The target is a DUF7674 domain-containing protein from Chitinophaga.

Target sequence: MLPDNTIAAIIGSQIPELTLTLQTLRKPALYKIIHAFTDYTSSMIATKNWAEVKKCCAFAGVLYRNGSQGLRNAIENVYVYGLSPTLPTQRQAPGILLPASLQSLRMQQLRAATI

Starting minibinder sequence: MSEILDRVERVARELSRLPAGSVSPEELADRAGLRRLIEAGKRIGDEEARLELTTAFTGLRQTFMQAVRTGDWRAVFRLLRQAKRLVREFERRQ

Structure prediction before any mutation:
């Protein structure tokens, strides 16, 4: 399990474009860190950079699998929830799929909304 | 990558026996080989393996530097065992 205080550095290592943003947040809560990551992925979707979107989704899966409960909660409630309405359909970008664990979270969220 | 992880472990064991020194945590992490380890992970061609191994190695480097500051090395040894398992599994698949 990755310690929570390593997550900003890990994200900055994989997505150098976020390094400055994460440095300016000063001791940020996991939710703020993941919100910045979500905004980056959303930006890549908006510009149709599908290679980067695929990498970001795979990386979110790695974080979810190796993180604390707090990090897993942030991936579920900020990343998956926030991206769900902007993710392309199969027709728009075939092959852009959430990792299985994250797709399961998305489906659980959709089921809960029908209550 | 296994040889570098063995060196990281040896350095961590030596440092865990000593009071905090004047050498910077970043310099000690580099002497142990953590920069080289991360660079090696980044050269992995398979995207899934690259993401998983570089994430583990970066987490290890950050935790190592914290242990230099705090003197608590338990998380470093836990992450070392995890990183070694990941490297072994990756090398078996090659």
């Amino acid at each position: 399990m990755l310690p929570d205080n390593t997550i900003a550095a890990i994200i900055g290592s994989q997505i150098p474009e976020l390094t400055l943003t994460l440095q300016t947040l000063r001791k940020p809560a996991l939710y703020k860190i993941i919100h910045a990551f979500t905004d980056y992925t959303s930006s890549m979707i908006a510009t149709k950079n599908w290679a980067e979107v695929k990498k970001c989704c795979a990386f979110a899966g790695v974080l979810y699998r190796n993180g604390s409960q707090g990090l897993r909660n942030a991936i579920e409630n900020v990343y998956v929830y926030g991206l769900s309405p902007t993710l392309p359909t199969q027709r728009q970008a075939p092959g852009i799929l959430l990792p299985a664990s994250l797709q399961s979270l998305r489906m659980q969220q959709l089921r809960a909304a029908t209550i | 990558m296994s040889e570098i992880l063995d060196r990281v472990e040896r350095v961590a064991r030596e440092l865990s026996r000593l009071p905090a020194g004047s050498v910077s945590p970043e310099e000690l992490a580099d002497r142990a080989g953590l920069r080289r380890l991360i660079e090696a992970g980044k050269r992995i061609g398979d995207e899934e393996a690259r993401l998983e191994l570089t994430t583990a190695f970066t987490g290890l480097r950050q935790t190592f530097m914290q242990a230099v500051r705090t003197g608590d090395w338990r998380a470093v040894f836990r992450l070392l065992r995890q990183a070694k398992r990941l490297v072994r599994e990756f090398e078996r698949r090659q």

Every structure and binding outcome described here is computed, and none has been measured.

## Mutant 1: positions 47 and 52

In the binder, Glu47→Asp with Glu52→Ala is predicted to be severely damaging relative to the starting design, which is the first reference. Both positions lie on helix 4, where Glu47 grazes target Lys55 and Glu52 forms a salt bridge with target Arg65. The mutant cannot be placed reliably on the target. Alanine cannot form that bridge, a likely cost, although the two mutations are not separated.

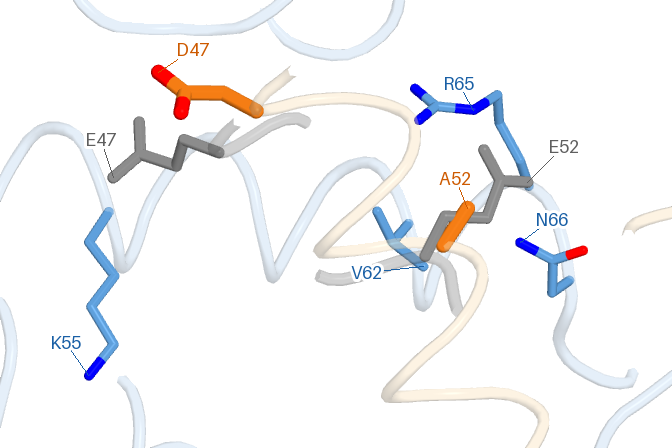
Glu52→Ala and Glu47→Asp near target Lys55, Val62, Arg65 and Asn66, with old side chains gray, new ones orange and target residues blue. Dashes in these pictures mark polar contacts in a single prediction; the description keeps to bonds found in a majority of the models.

## Mutant 2: positions 51 and 52

The calculation strongly disfavors Leu51→Glu with Glu52→Asp, and finds no dependable binding mode. Binder Leu51 normally rests against target Ala58 and Phe59, a nonpolar patch that probably suits a carboxylate poorly. Aspartate at 52 keeps the charge but may be too short to reach target Arg65. Either change could be responsible.

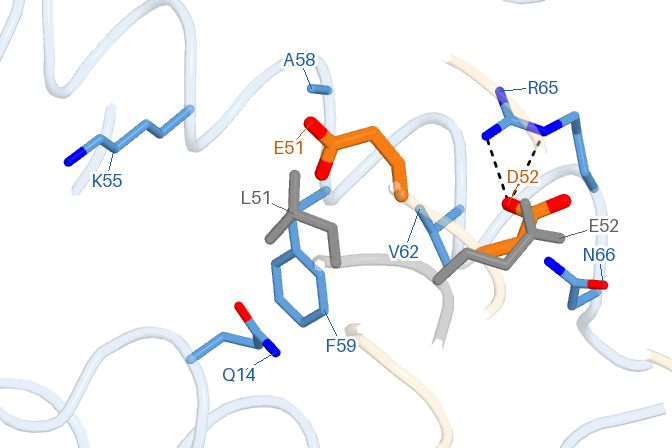
Leu51→Glu and Glu52→Asp near target Ala58, Phe59 and Arg65.

## Mutant 3: positions 54 and 58

Thr54→Phe with Thr58→Trp is predicted to be highly damaging. In the reference, these helix 4 threonines supply a hydrogen bond to target Gln14 and a contact with target Ile10, respectively. The mutant has no well-defined placement. Phenylalanine cannot make the side-chain hydrogen bond, and two aromatic rings may be too bulky for this face.

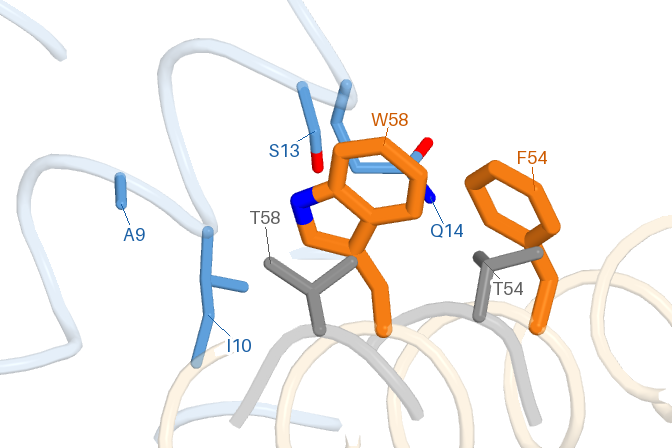
Thr58→Trp and Thr54→Phe near target Ala9, Ile10, Ser13 and Gln14.

## Mutant 4: positions 78 and 79

Arg78→Lys with Leu79→Ile, on binder helix 5, is disfavored by the calculation. Arg78 hydrogen-bonds to the backbone of target Met1 and Leu79 leans on target Pro3, whereas neither replacement holds a contact. Binder Gln82 also loses its hydrogen bond to the Met1 backbone. Although conservative, the pair appears to loosen the hold on the target's N-terminus.

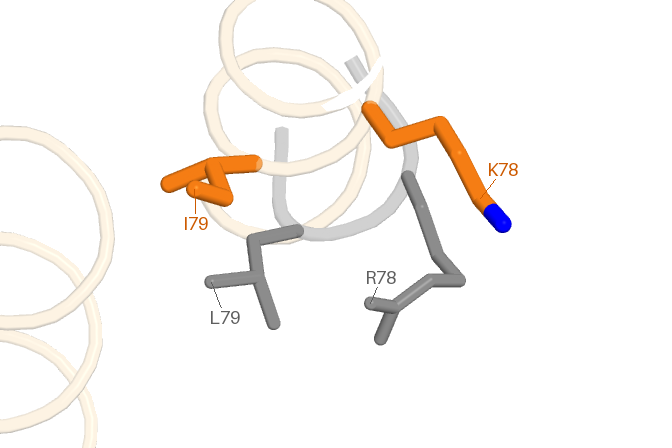
Leu79→Ile and Arg78→Lys, with the old binder laid onto the new pose and no target residue near enough to draw.

## Mutant 5: positions 52 and 79

Combining Glu52→Ile with Leu79→Tyr is predicted to be very damaging. Isoleucine cannot pair with target Arg65, and tyrosine puts a larger ring where leucine meets target Pro3. The complex becomes too uncertain to assign new contacts or divide the blame.

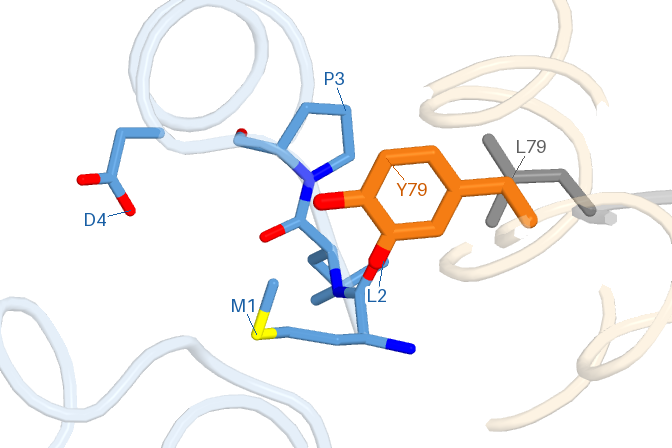
Leu79→Tyr near target Met1, Leu2, Pro3 and Asp4.

## Mutant 6: positions 16 and 18

Ser16→Ala with Leu18→Arg is predicted to be advantageous, and this mutant becomes the reference. Position 16 is in binder helix 1 and position 18 in the following loop. Neither engages the target before or after, so contacts do not explain the gain. Alanine's preference for helices might help the binder's own fold.

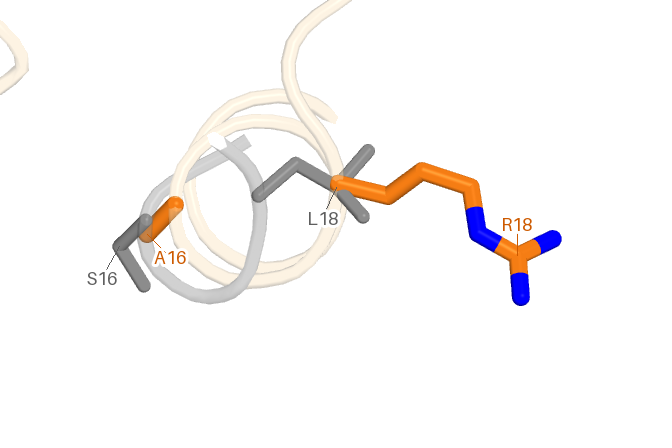
Ser16→Ala and Leu18→Arg, with no target residue near enough to draw.

## Mutant 7: positions 14 and 67

The calculation favors Glu14→Arg with Ala67→Gly, and both are carried into the new reference. These binder positions, on helices 1 and 4, make no lasting contact with the target in either form. Binder Gln66 even loses its hydrogen bond to target Asn5. The benefit is unexplained by the contacts and cannot be assigned to either mutation.

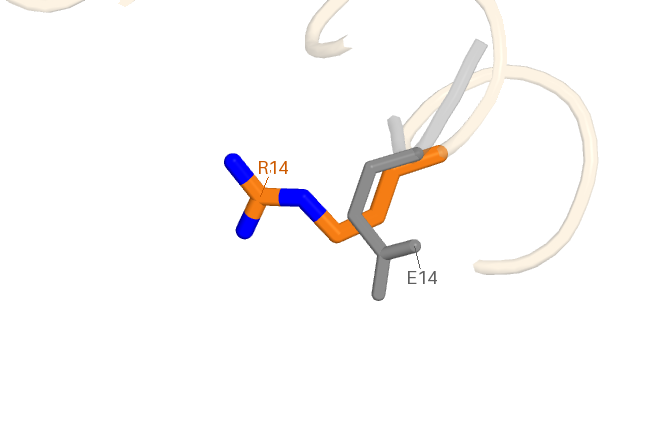
Glu14→Arg, with no target residue near enough to draw.

## Mutant 8: positions 47 and 78

Glu47→Pro with Arg78→Met is predicted to be damaging. Proline gives up the light touch on target Lys55. Arg78 by now only brushes target Met1 and Pro3, and methionine retains just the Met1 contact. Binder Leu51 gains contacts with target Gln14 and Val62, without rescuing the mutant. Proline lacks a backbone NH and may disturb helix 4, but its effect is not isolated.

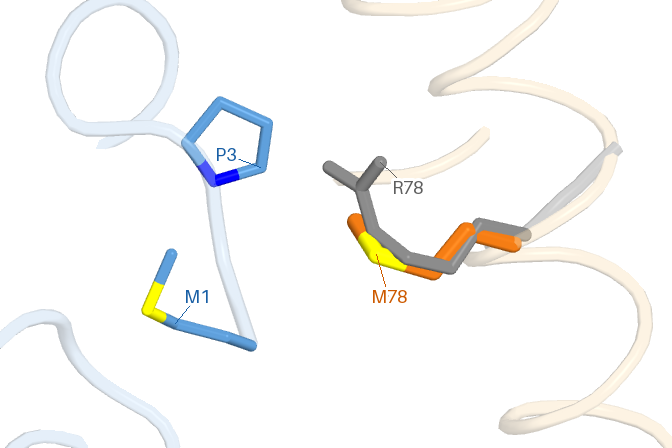
Arg78→Met near target Met1 and Pro3.

## Mutant 9: position 47

Glu47→Met alone is favored by the calculation and joins the reference. Where glutamate only skims target Lys55, methionine lies against both Lys54 and Lys55. Lysine has a long hydrocarbon stem beneath its charged tip, and a flexible nonpolar side chain plausibly uses that surface better than the acid uses the charge.

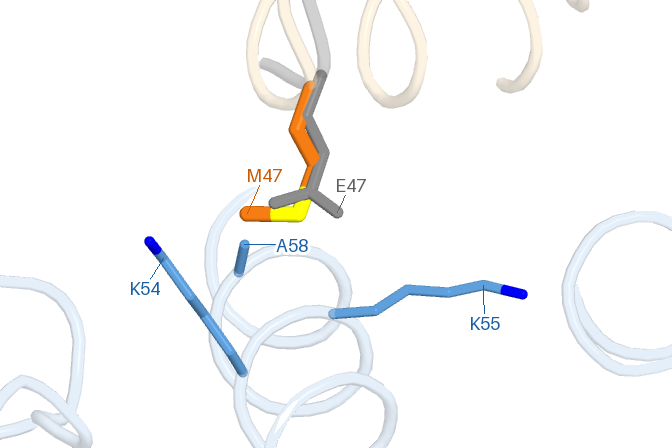
Glu47→Met near target Lys54, Lys55 and Ala58.

## Mutant 10: position 59

Gly59→Met is predicted to be severely damaging. This helix 4 glycine is in glancing contact with target Leu2, Thr6 and Ile10, and with methionine no credible complex emerges. The helix probably approaches too closely here to leave room for a long side chain.

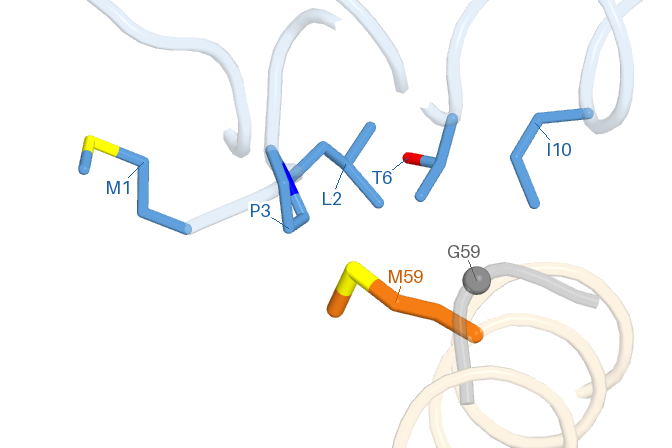
Gly59→Met near target Met1, Leu2, Pro3, Thr6 and Ile10.

## Mutant 11: position 78

Arg78→Glu is predicted to be tolerated, with no clear gain, so the reference keeps arginine. Slight contacts with target Met1 and Pro3 shrink to one with Met1. Since even charge reversal matters little, position 78 seems peripheral in this reference, which points toward proline as the liability in mutant 8.

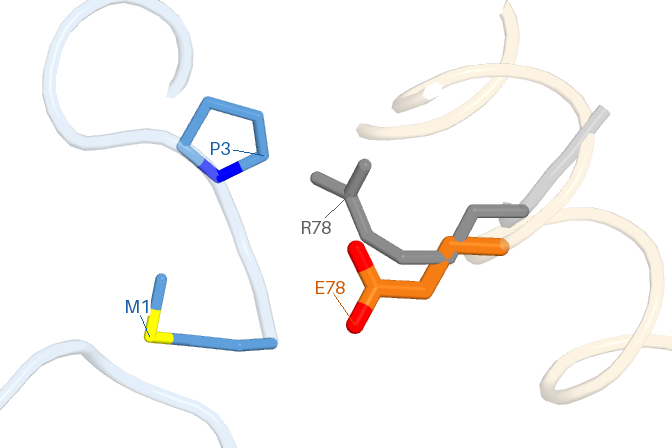
Arg78→Glu near target Met1 and Pro3.

## Mutant 12: positions 51 and 79

Leu51→Phe with Leu79→Ser is strongly disfavored by the calculation. Phenylalanine keeps leucine's contacts with target Gln14, Ala58 and Phe59 and adds Lys55 and Val62, while binder Thr55 picks up target Leu2. Serine, however, loses the contact with target Pro3. That loss may outweigh the additions, or the ring may fit awkwardly; a wider footprint does not ensure a better prediction.

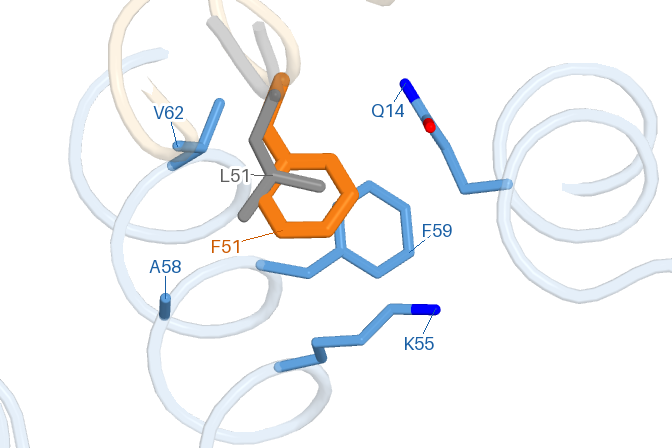
Leu51→Phe near target Gln14, Lys55, Ala58, Phe59 and Val62.

## Mutant 13: positions 42 and 55

For Lys42→His with Thr55→Leu, the prediction is highly damaging, and the binder's placement is unresolved. Lys42, on helix 3, has only a marginal contact with target Ser13. Thr55 is more involved, nestling against target Ile10 and Val62 and hydrogen-bonding to target Gln14. Leucine is larger and has no hydroxyl, making it the likelier cause.

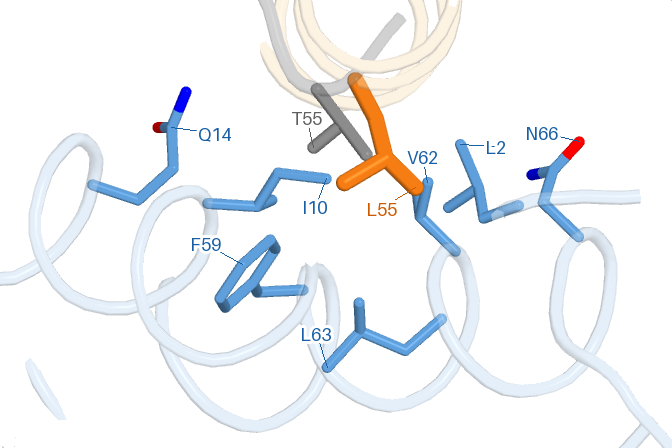
Thr55→Leu near target Leu2, Ile10, Gln14, Phe59 and Val62.

## Mutant 14: position 47

The calculation strongly disfavors Met47→Trp. Tryptophan stays against target Lys54 but trades Lys55 for Ala58, and binder Leu51 gains target Val62. The contacts do not readily explain so large a penalty. Nonpolar character alone is evidently insufficient, and the rigid ring may conform less well than methionine.

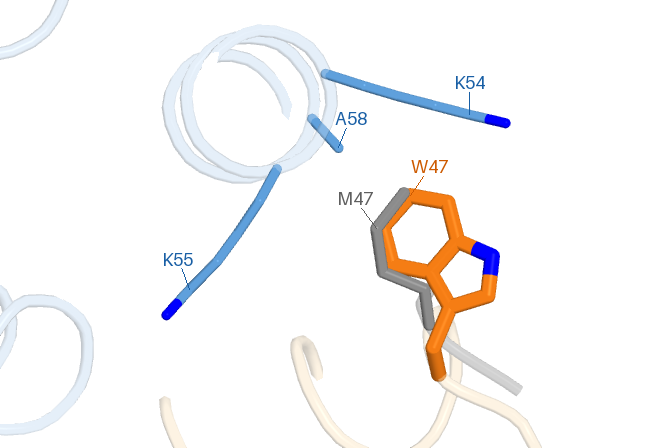
Met47→Trp near target Lys54, Lys55 and Ala58.

## Mutant 15: positions 66 and 82

Gln66→Ser with Gln82→Glu is predicted to be tolerated, leaving the reference unchanged. Serine drops a faint contact with target Asn5, and glutamate loses the hydrogen bond to the backbone of target Met1. Both interactions appear dispensable, perhaps because water readily replaces exposed polar partners.

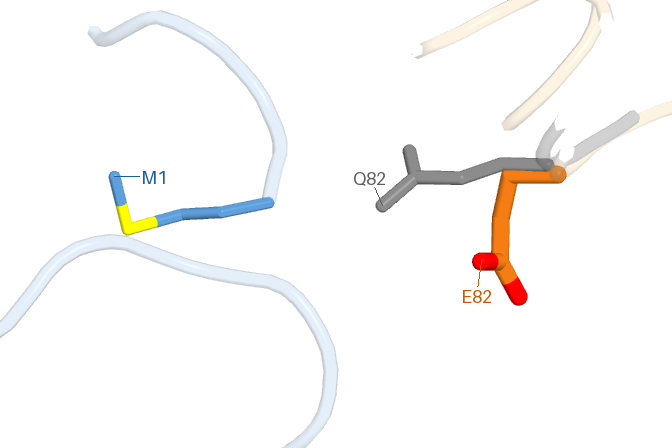
Gln82→Glu near target Met1.

## Mutant 16: positions 55 and 59

Thr55→Leu with Gly59→His is predicted to be very damaging, with no trustworthy pose. Leucine removes the hydroxyl that bonds to target Gln14, and histidine adds a ring where glycine approaches target Leu2, Thr6 and Ile10. Crowding would fit mutants 10 and 13 too, although neither of these mutations is tested alone.

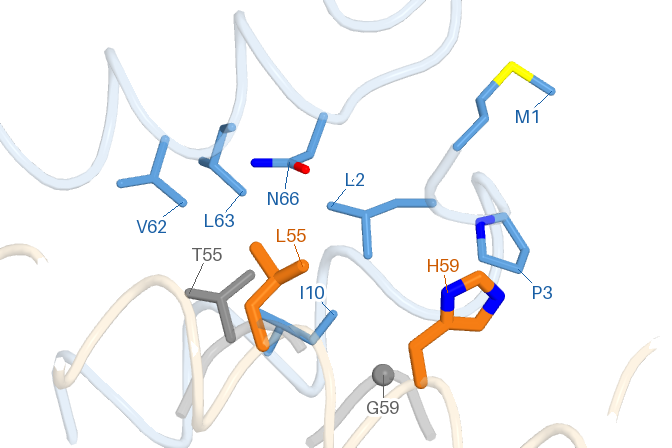
Thr55→Leu and Gly59→His near target Leu2, Pro3, Ile10 and Val62.

## Mutant 17: position 52

Glu52→Lys is heavily disfavored by the calculation. The salt bridge with target Arg65 gives way to slight contacts with target Val62 and Arg65, leaving two positive charges close together. This single mutation supports a need for the bridge, consistent with the losses in the pairs containing alanine, aspartate or isoleucine here.

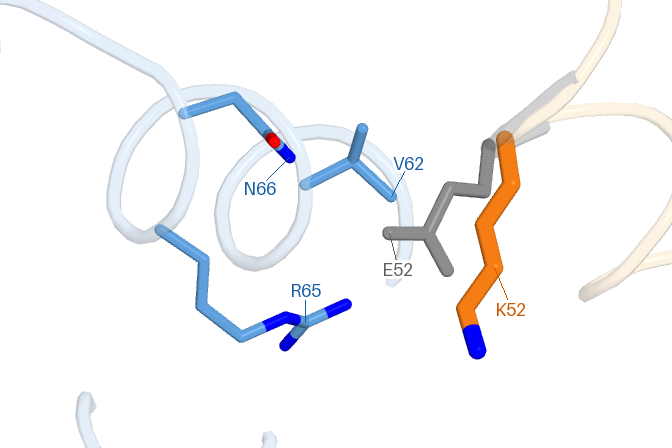
Glu52→Lys near target Val62, Arg65 and Asn66.

## Mutant 18: position 66

Gln66→Thr is predicted to be tolerated but offers no clear advantage, and it is not retained. Both side chains just reach target Asn5. As with serine, a smaller polar residue seems acceptable at this edge of the interface.

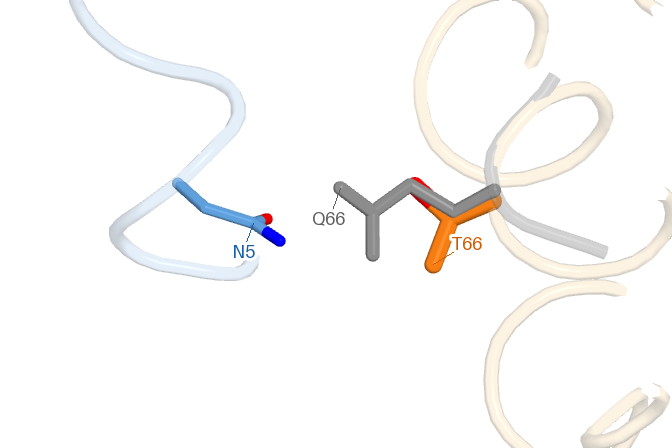
Gln66→Thr near target Asn5.

## The resulting design and the target's preferences

The best design is mutant 9, which carries Glu14→Arg, Ser16→Ala, Leu18→Arg, Glu47→Met and Ala67→Gly. The calculation favors it over the start by a wide margin and models its interface with confidence.

Final sequence: MSEILDRVERVARRLARRPAGSVSPEELADRAGLRRLIEAGKRIGDMEARLELTTAFTGLRQTFMQGVRTGDWRAVFRLLRQAKRLVREFERRQ

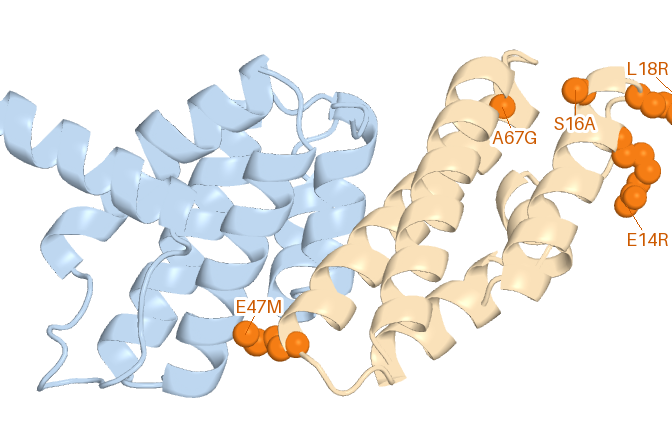
The final complex, with the target pale blue, the binder pale orange and side chains that differ from the start as orange spheres.

The predictions favor a closely fitting helix 4 as the core of the interface. The clearest preferences, from single mutations, are flexible Met47 against target Lys54 and Lys55, acidic Glu52 opposite target Arg65, and Gly59 where space appears tight. Tryptophan at 47, lysine at 52 and methionine at 59 are each strongly disfavored.

Paired mutations give less direct support for keeping nonpolar Leu51 against target Gln14, Ala58 and Phe59, and Leu79 on helix 5 against target Pro3. They also favor small threonines at 54, 55 and 58, which together hydrogen-bond to target Gln14 and cover target Ile10 and Val62. Binder Gln62 contacts target Thr6 and Ala9 but is untested.

Binder positions 66, 78 and 82 accept some polar substitutions, and positions away from the target can improve the prediction for reasons the contacts do not reveal. Above all, the predictions argue against adding bulk along the contact face of helix 4 or disturbing the salt bridge to target Arg65.